Researcher: Which surface of this bacterial DUF433 domain-containing protein does the nanobody cover?

The target sequence is: MAARSAAGPSLHDLASLVPEVRTVSSRAVIHSDPEILGGTPVFVGTRVPAQALIDYFEGGHSLVEFLEDFPSVKREQAIAALELAKEALLSGATASR

The starting nanobody is: QVQLQESGGGLVQAGGSLRLSCTASGRTSSLHAMGWFRQAPGKDREFVAAIILKYGVADNAGSVKGRFTISRDNAKNTVYLQMNSLKPEDTAVYYCAARTGSPSGGRREYLYWGQGTQVTVSS

Here is the predicted structure of the unmutated complex.
């Protein structure tokens, strides 16, 4: 049992937002489907481009504002996408050394 | 300064279809979202549908989901509301609305409104 809770103890749903906690991003949070926006990467279950989340932050908007404008996206999906971006960013930095 | 002009309202039998149009003019480059609201006699104005113009992502009120579709044509500064399977309960004045996407200090309110177009659905 791979418990990742530092707060102790609840393994109710160990990774209720994703199947395993932290660095793993294997869940299909973002996917491409040629019939959805020509294959543009979108949040699964929506037609919302993943790019929109990044555009909002670059434009000075908050996560709350993004979720208000794109209610088909769940908060946990947005967080998971940010974790994917973080992992890619941090991996790219080490690779360039 | 943005002006919104609706068209396409009218009388239709239950089960029928109508398509509303709303064209924006003026300083339209500041617009972030456009949408439709409606007000039936004796009721409060209610949200119907909206679209985020840059991404073409739509959201519909639950009461019209599956029957109404909002779409956009950015080249014409126009949004459309395709209304299918109309019911007498859909009878209302339909208002086009638009808002900007100001990130700091601003409220996410619809600032620009059209004059409204009547939709009447007969039994």
């Amino acid at each position: 049992m791979a418990a990742r809770s530092a707060a102790g103890p609840s393994l109710h749903d160990l990774a209720s937002l994703v199947p395993e906690v932290r660095t793993v991003s294997s869940r299909a949070v973002i996917h491409s489907d040629p019939e959805i926006l020509g294959g543009t990467p979108v949040f699964v279950g929506t037609r919302v481009p993943a790019q929109a989340l990044i555009d909002y932050f670059e434009g000075g908007h908050s996560l709350v504002e993004f979720l208000e404008d794109f209610p088909s996206v769940k908060r946990e999906q947005a967080i998971a996408a940010l974790e994917l971006a973080k992992e890619a960013l941090l991996s790219g930095a080490t690779a360039s050394r | 300064q943005v002006q919104l002009q609706e068209s396409g309202g009218g009388l239709v039998q239950a089960g029928g279809s109508l398509r509303l149009s709303c064209t924006a003019s003026g300083r339209t480059s500041s617009l972030h979202a456009m949408g439709w609201f409606r007000q039936a006699p004796g009721k409060d104005r209610e949200f119907v549908a909206a679209i985020i113009l840059k991404y073409g992502v739509a959201d519909n009120a639950g009461s019209v989901k599956g029957r109404f579709t909002i779409s956009r044509d950015n080249a014409k500064n126009t949004v459309y509301l395709q209304m299918n399977s109309l019911k007498p309960e859909d009878t209302a004045v339909y208002y086009c609305a638009a808002r900007t996407g100001s990130p700091s200090g601003g409220r996410r309110e619809y600032l620009y409104w059209g004059q409204g177009t009547q939709v009447t659905v007969s039994s």

Modeller: It covers parts of the target's helices and adjoining loops. A nonpolar patch, made of Val48, Pro49, Ala52, Phe70 and Pro71, lies alongside Tyr56, His61 and the acidic Asp55, Glu65, Glu68 and Asp69. Numbering runs sequentially along each chain, without an antibody scheme, and all mutations are in the binder. The structures and binding changes are a computational model's predictions, not observations.

Researcher: What does Arg99→Asp/Arg108→Tyr do in CDR3?

Modeller: Both arginines form salt bridges with target Asp69, and Arg108 also pairs with Glu65 and hydrogen-bonds to His61. This candidate ranks far worse than the parent sequence, our best so far, and has no reliable pose. Removing positive charge and adding an acid beside acidic residues probably hurts, though the mutations cannot be judged separately.

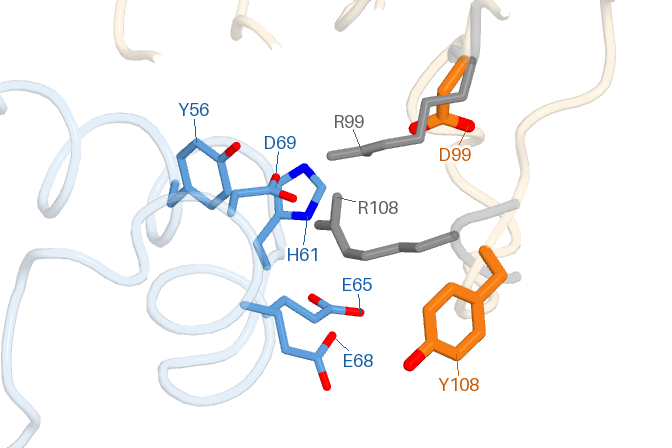
Arg99→Asp/Arg108→Tyr is overlaid on the parent pose near target His61, Glu65 and Asp69, with old side chains gray, new ones orange and target residues blue. Here and below, any dashes link polar atoms that lie close in one sampled model; only those that persist from model to model count as bonds in the text.

Researcher: And Tyr55→Trp in CDR2?

Modeller: The tyrosine rests against target Pro49, Ala52, Asp55 and Phe70 and hydrogen-bonds to Asp55. Tryptophan scores far below it, leaving the placement uncertain. The larger ring may fit poorly, and it lacks the hydroxyl.

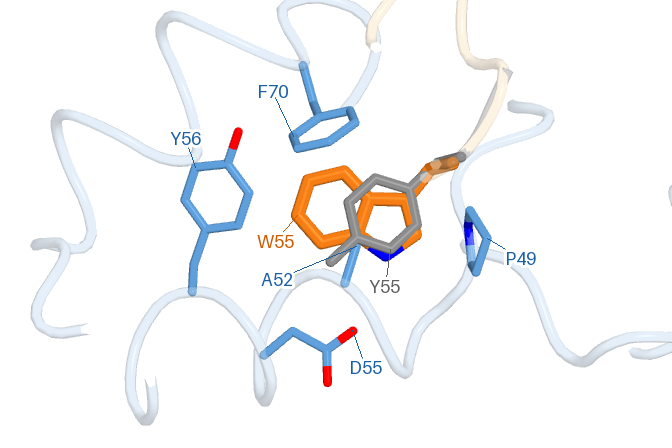
Tyr55→Trp is overlaid on the parent pose by target Pro49, Ala52, Asp55 and Phe70.

Researcher: How about Pro103→Leu?

Modeller: This CDR3 proline only grazes target Gly59, Gly60, His61 and Glu65. Predicted binding is reduced, and no dependable pose emerges. Such light contacts do not explain the loss.

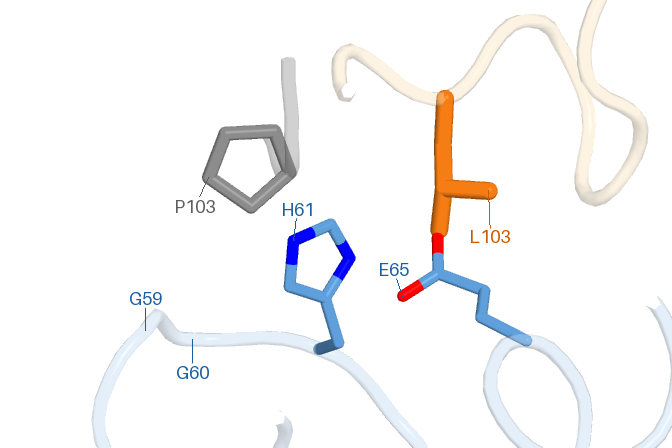
Pro103→Leu is overlaid on the parent pose near target Gly59, Gly60, His61 and Glu65.

Researcher: What happens with Val57→Asn?

Modeller: Val57, in CDR2, sits against target Val48 and Phe70. The candidate ranks far worse, with no trustworthy binding arrangement. An amide probably pays to shed water there without finding a hydrogen-bond partner.

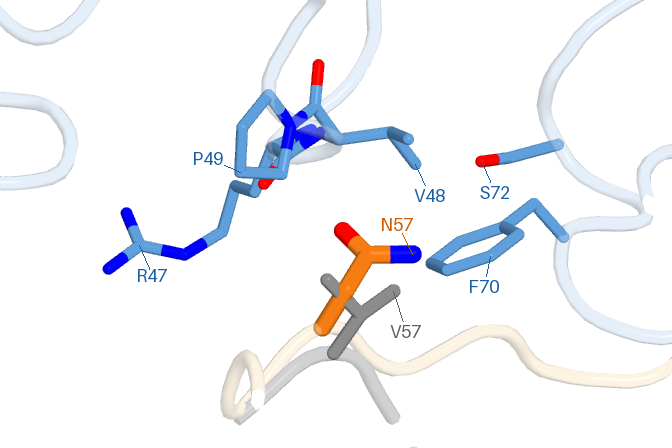
Val57→Asn is shown with target Val48, Pro49 and Phe70.

Researcher: What about Tyr55→Gly/Arg108→Lys?

Modeller: Tyr55 joins the target's nonpolar patch to Asp55, while Arg108 reaches His61, Glu65 and Asp69. Predicted binding is greatly reduced and the pose is unresolved. Glycine gives up the ring, and lysine keeps the charge but loses arginine's broad hydrogen-bonding group. Either could matter.

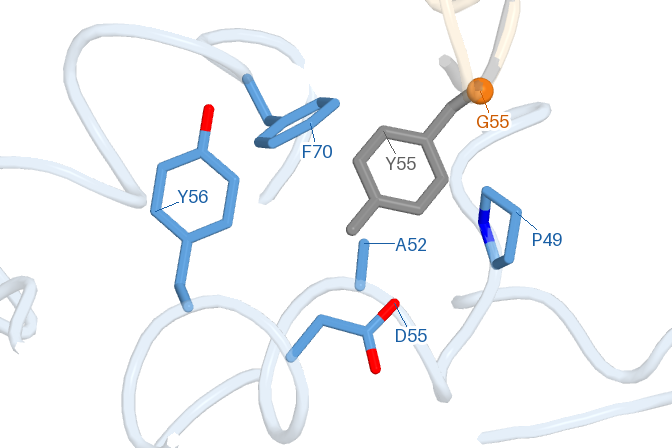
Tyr55→Gly is overlaid on the parent pose beside target Pro49, Ala52, Asp55 and Phe70.

Researcher: And Tyr55→Phe/Pro103→Gln?

Modeller: The tyrosine supplies packing and a hydrogen bond to target Asp55, while the proline brushes the Gly59 to His61 stretch. The pair scores far below the parent sequence, without a convincing pose. The missing hydroxyl is a plausible cause, but this candidate cannot isolate it.

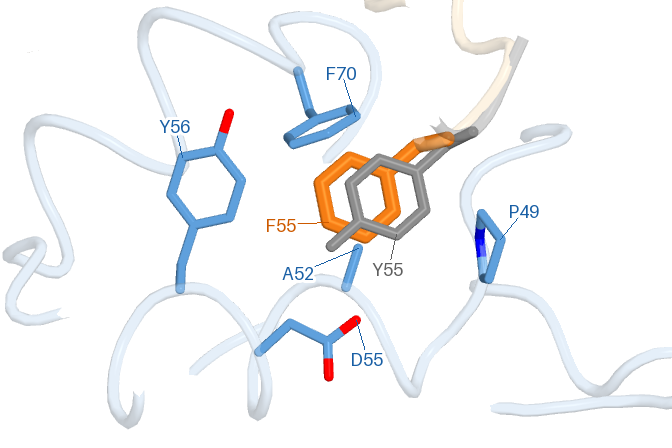
Tyr55→Phe is overlaid on the parent pose near target Pro49, Ala52, Asp55 and Phe70.

Researcher: How does Tyr55→Asp fare?

Modeller: It replaces the same ring, lying between target Pro49, Ala52, Asp55 and Phe70. It ranks far worse and cannot be placed with confidence. Aspartate probably loses the packing while bringing negative charge near the target's own Asp55.

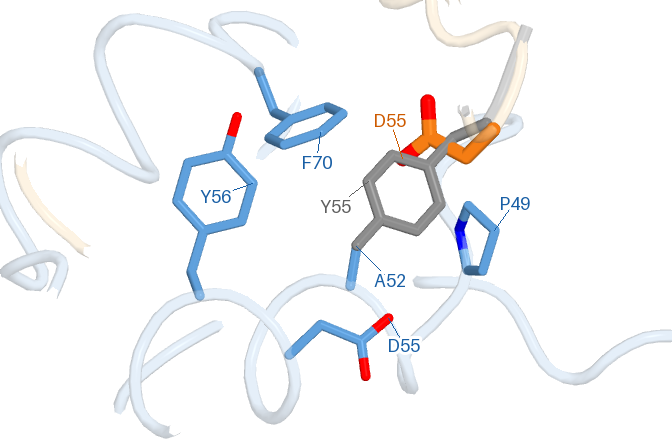
Tyr55→Asp is overlaid on the parent pose by target Pro49, Ala52, Asp55 and Phe70.

Researcher: What does Asp59→Glu do?

Modeller: Binder Asp59, in CDR2, leans on target Pro71. Predicted binding is improved, so this becomes the parent sequence. Glutamate still touches Pro71, while binder Arg108 stops packing against target Glu65. The longer side chain may position its charge more comfortably, but the contacts offer no clear explanation.

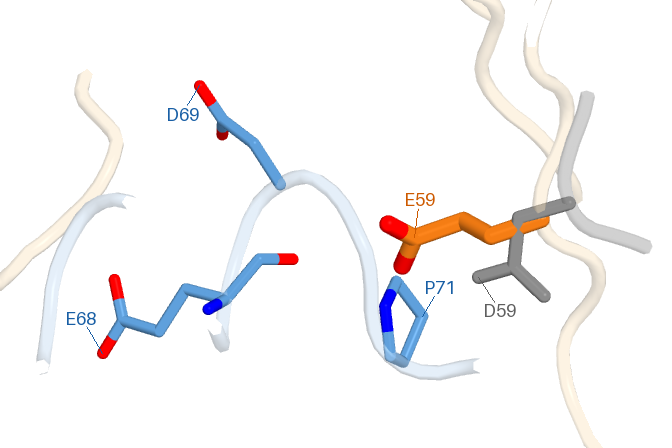
Asp59→Glu is shown with target Glu68, Asp69 and Pro71.

Researcher: And Arg108→His on that background?

Modeller: Arg108 now lies against target Glu68 and hydrogen-bonds to its backbone. The candidate scores below the parent sequence. Histidine keeps no consistent contact with the target, probably because it is shorter and mostly uncharged.

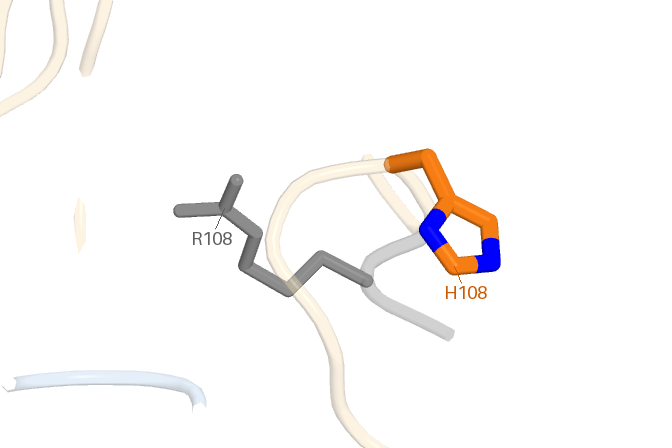
Arg108→His is shown with the old binder overlaid on the new pose and no target residue close enough to draw.

Researcher: What about Ile52→Val/Ser104→Ala?

Modeller: Ile52, in CDR2, contacts target Asp69 and Phe70, and Ser104, in CDR3, hydrogen-bonds to Glu65 through both backbone and side chain. The candidate ranks far worse, with an uncertain pose. Valine offers less packing surface and alanine has no hydroxyl, so either trimming could be responsible.

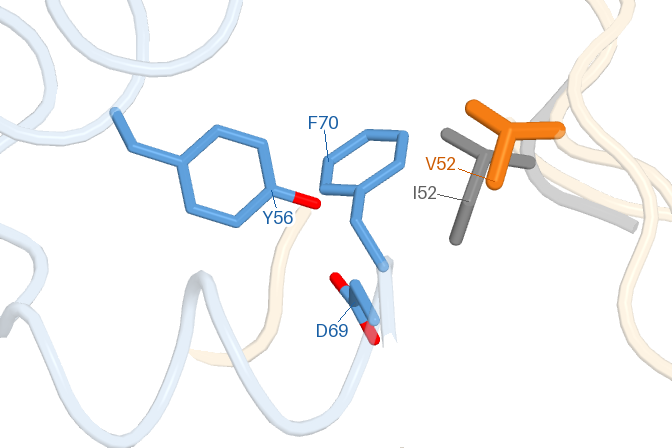
Ile52→Val is shown beside target Tyr56, Asp69 and Phe70.

Researcher: What comes of Gly101→Phe?

Modeller: This CDR3 glycine makes a backbone hydrogen bond to target His61. Phenylalanine scores above it and joins Glu59 in the parent sequence. The new ring packs against target Tyr56 and His61, and covering those aromatic side chains probably outweighs the hydrogen bond this position gives up.

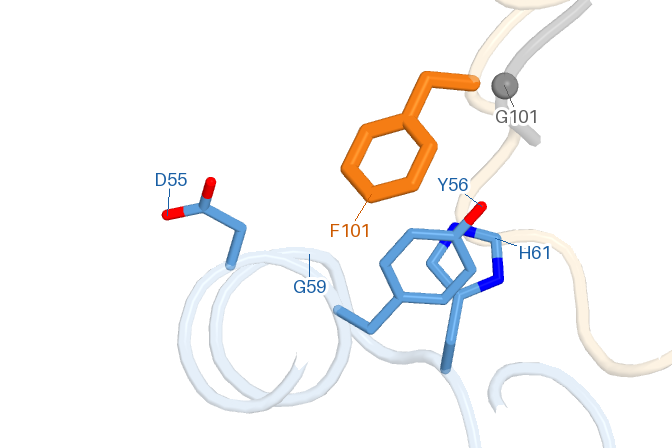
Gly101→Phe is shown with target Asp55, Tyr56, Gly59 and His61.

Researcher: And Tyr55→Phe by itself?

Modeller: Here the tyrosine touches target Pro49, Ala52 and Phe70 and still hydrogen-bonds to Asp55. Predicted binding is greatly reduced. Phenylalanine lies against Pro49, Ala52 and Asp55, but the hydrogen bond and the Phe70 contact are gone, and new packing of binder Arg107 on target Glu68 does not compensate. Since only the hydroxyl is removed, it likely both engages Asp55 and helps seat the ring.

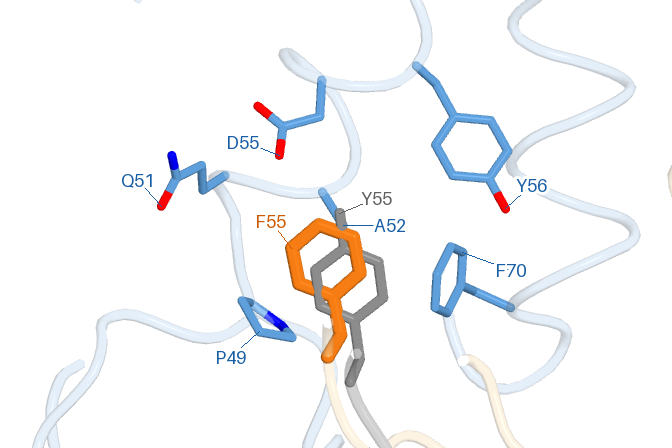
Tyr55→Phe is shown among target Pro49, Ala52, Asp55 and Phe70.

Researcher: How about Ile52→His/Phe101→Arg?

Modeller: Ile52 meets target Asp69 and Phe70, while Phe101 covers Tyr56 and His61. This candidate scores far below the parent sequence and yields no reliable pose. Both sites may prefer nonpolar packing despite the nearby acids, though neither mutation can be blamed individually.

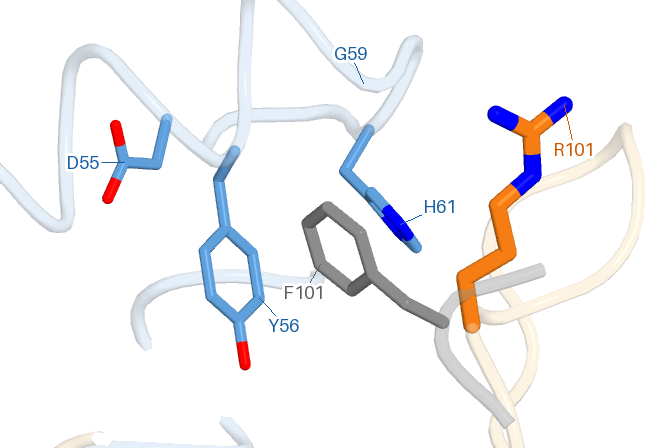
Phe101→Arg is overlaid on the parent pose near target Asp55, Tyr56 and His61.

Researcher: What does His32→Asn/Phe101→Ser do?

Modeller: His32, in CDR1, packs against and hydrogen-bonds to target Tyr56, which Phe101 also contacts along with His61. The candidate ranks worse. Asn32 only skims target Tyr56 and Asp69, and Ser101 hardly reaches His61. Together, the smaller side chains seem to leave Tyr56 poorly covered.

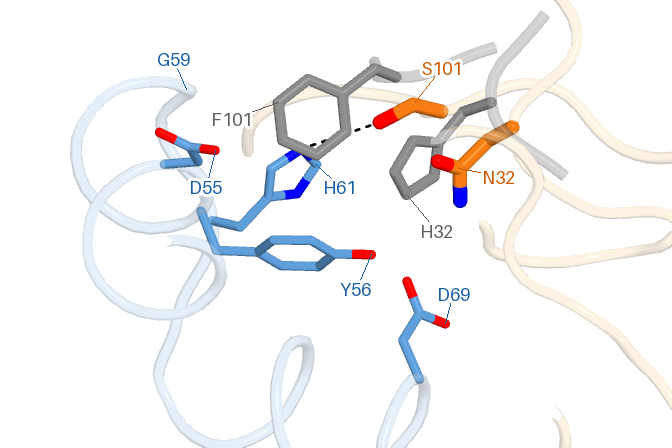
His32→Asn/Phe101→Ser is shown with target Tyr56, His61 and Asp69.

Researcher: And Tyr55→Met/Phe101→Thr?

Modeller: These rings contact the target around Pro49 and Asp55, and at Tyr56 and His61, respectively. Predicted binding falls sharply, and the placement is doubtful. Methionine cannot donate tyrosine's hydrogen bond and threonine covers less than phenylalanine, so both may contribute.

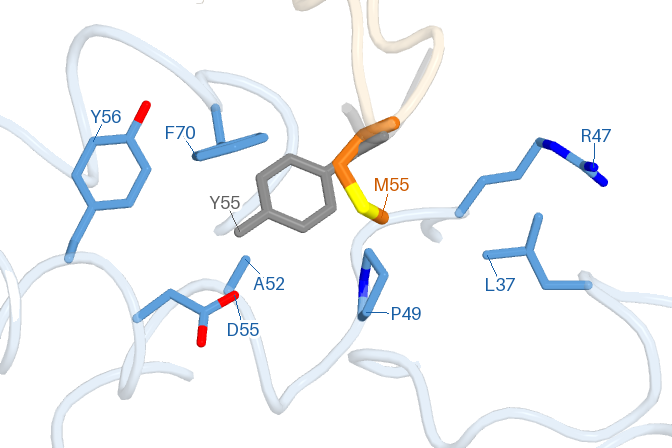
Tyr55→Met is overlaid on the parent pose by target Pro49, Ala52, Asp55 and Phe70.

Researcher: What happens with Ile52→Phe/Glu59→Asn?

Modeller: Ile52 sits on target Asp69 and Phe70, and Glu59 on Pro71. The candidate ranks better and becomes the parent sequence. Phe52 and Asn59 keep those contacts, and Asn59 adds a hydrogen bond to the backbone of Asp69. Binder Phe101 gains packing on target Asp55, while Arg108 loses its hydrogen bond to the Glu68 backbone. A larger nonpolar surface and a neutral amide near the acids could both help, but the credit cannot be divided.

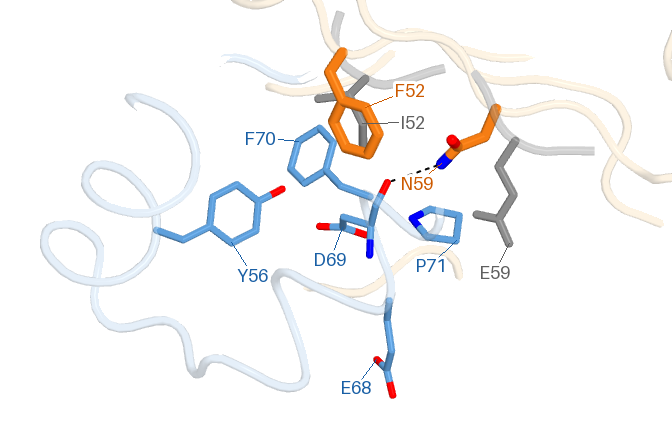
Ile52→Phe/Glu59→Asn is shown with target Asp69, Phe70 and Pro71.

Researcher: And Pro103→Ser?

Modeller: The proline lightly brushes target Gly59, Gly60 and His61. Predicted binding is essentially unchanged, and the parent sequence stays. Serine makes the same faint contacts, suggesting that proline is not essential here, although the earlier leucine result warns against assuming anything fits.

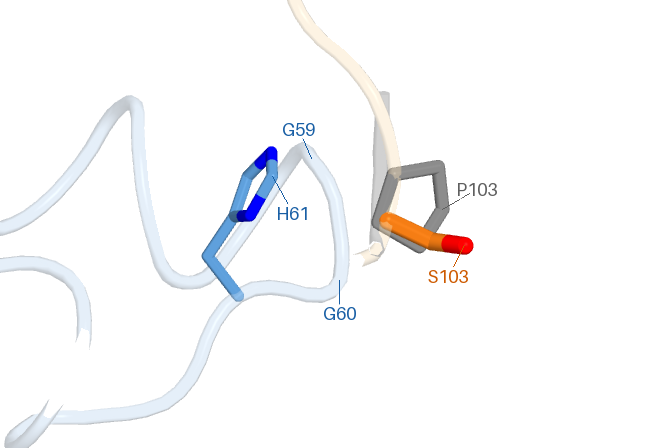
Pro103→Ser is shown near target Gly59, Gly60 and His61.

Researcher: Which design is best overall?

Modeller: The one carrying Ile52→Phe/Asp59→Asn/Gly101→Phe, with position 59 changed by way of glutamate. It ranks far better than the start, and its predicted interface is confident.

Its sequence is: QVQLQESGGGLVQAGGSLRLSCTASGRTSSLHAMGWFRQAPGKDREFVAAIFLKYGVANNAGSVKGRFTISRDNAKNTVYLQMNSLKPEDTAVYYCAARTFSPSGGRREYLYWGQGTQVTVSS

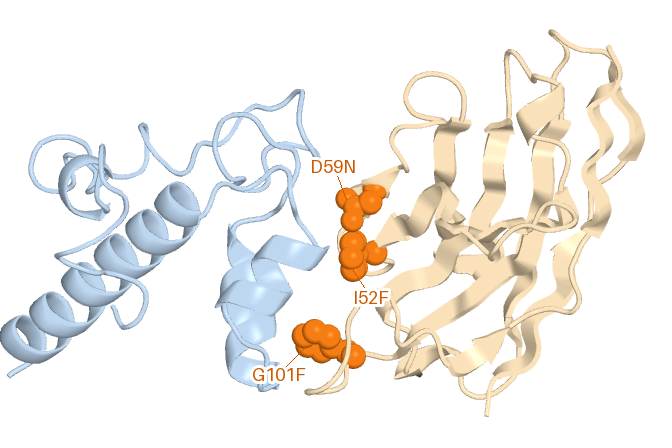
The final complex has the target in pale blue, the binder in pale orange and side chains that differ from the start as orange spheres.

Researcher: So what does this target want from a binder?

Modeller: The predictions favor nonpolar packing bordered by well-placed polar groups. In CDR2, that means tyrosine at 55, with its ring on target Pro49, Ala52 and Phe70 and its hydroxyl reaching Asp55, and valine at 57 against Val48 and Phe70. Phenylalanine at 52 and asparagine at 59 are favored as a pair along target Asp69 to Pro71.

Target Tyr56 is best covered by binder His32 and Phe101, the latter also reaching His61, to which the backbone of binder Ser102 hydrogen-bonds. Binder Lys54 and Arg99 form salt bridges with target Asp55 and Asp69, respectively, though neither is mutated alone. Position 103 tolerates serine.

The predictions argue against replacing binder Tyr55, even with phenylalanine, and against asparagine at 57, leucine at 103 or histidine at 108. With less certainty, because the evidence comes from paired mutations, they also discourage an acid at 99 and smaller or polar replacements at 52 and 101.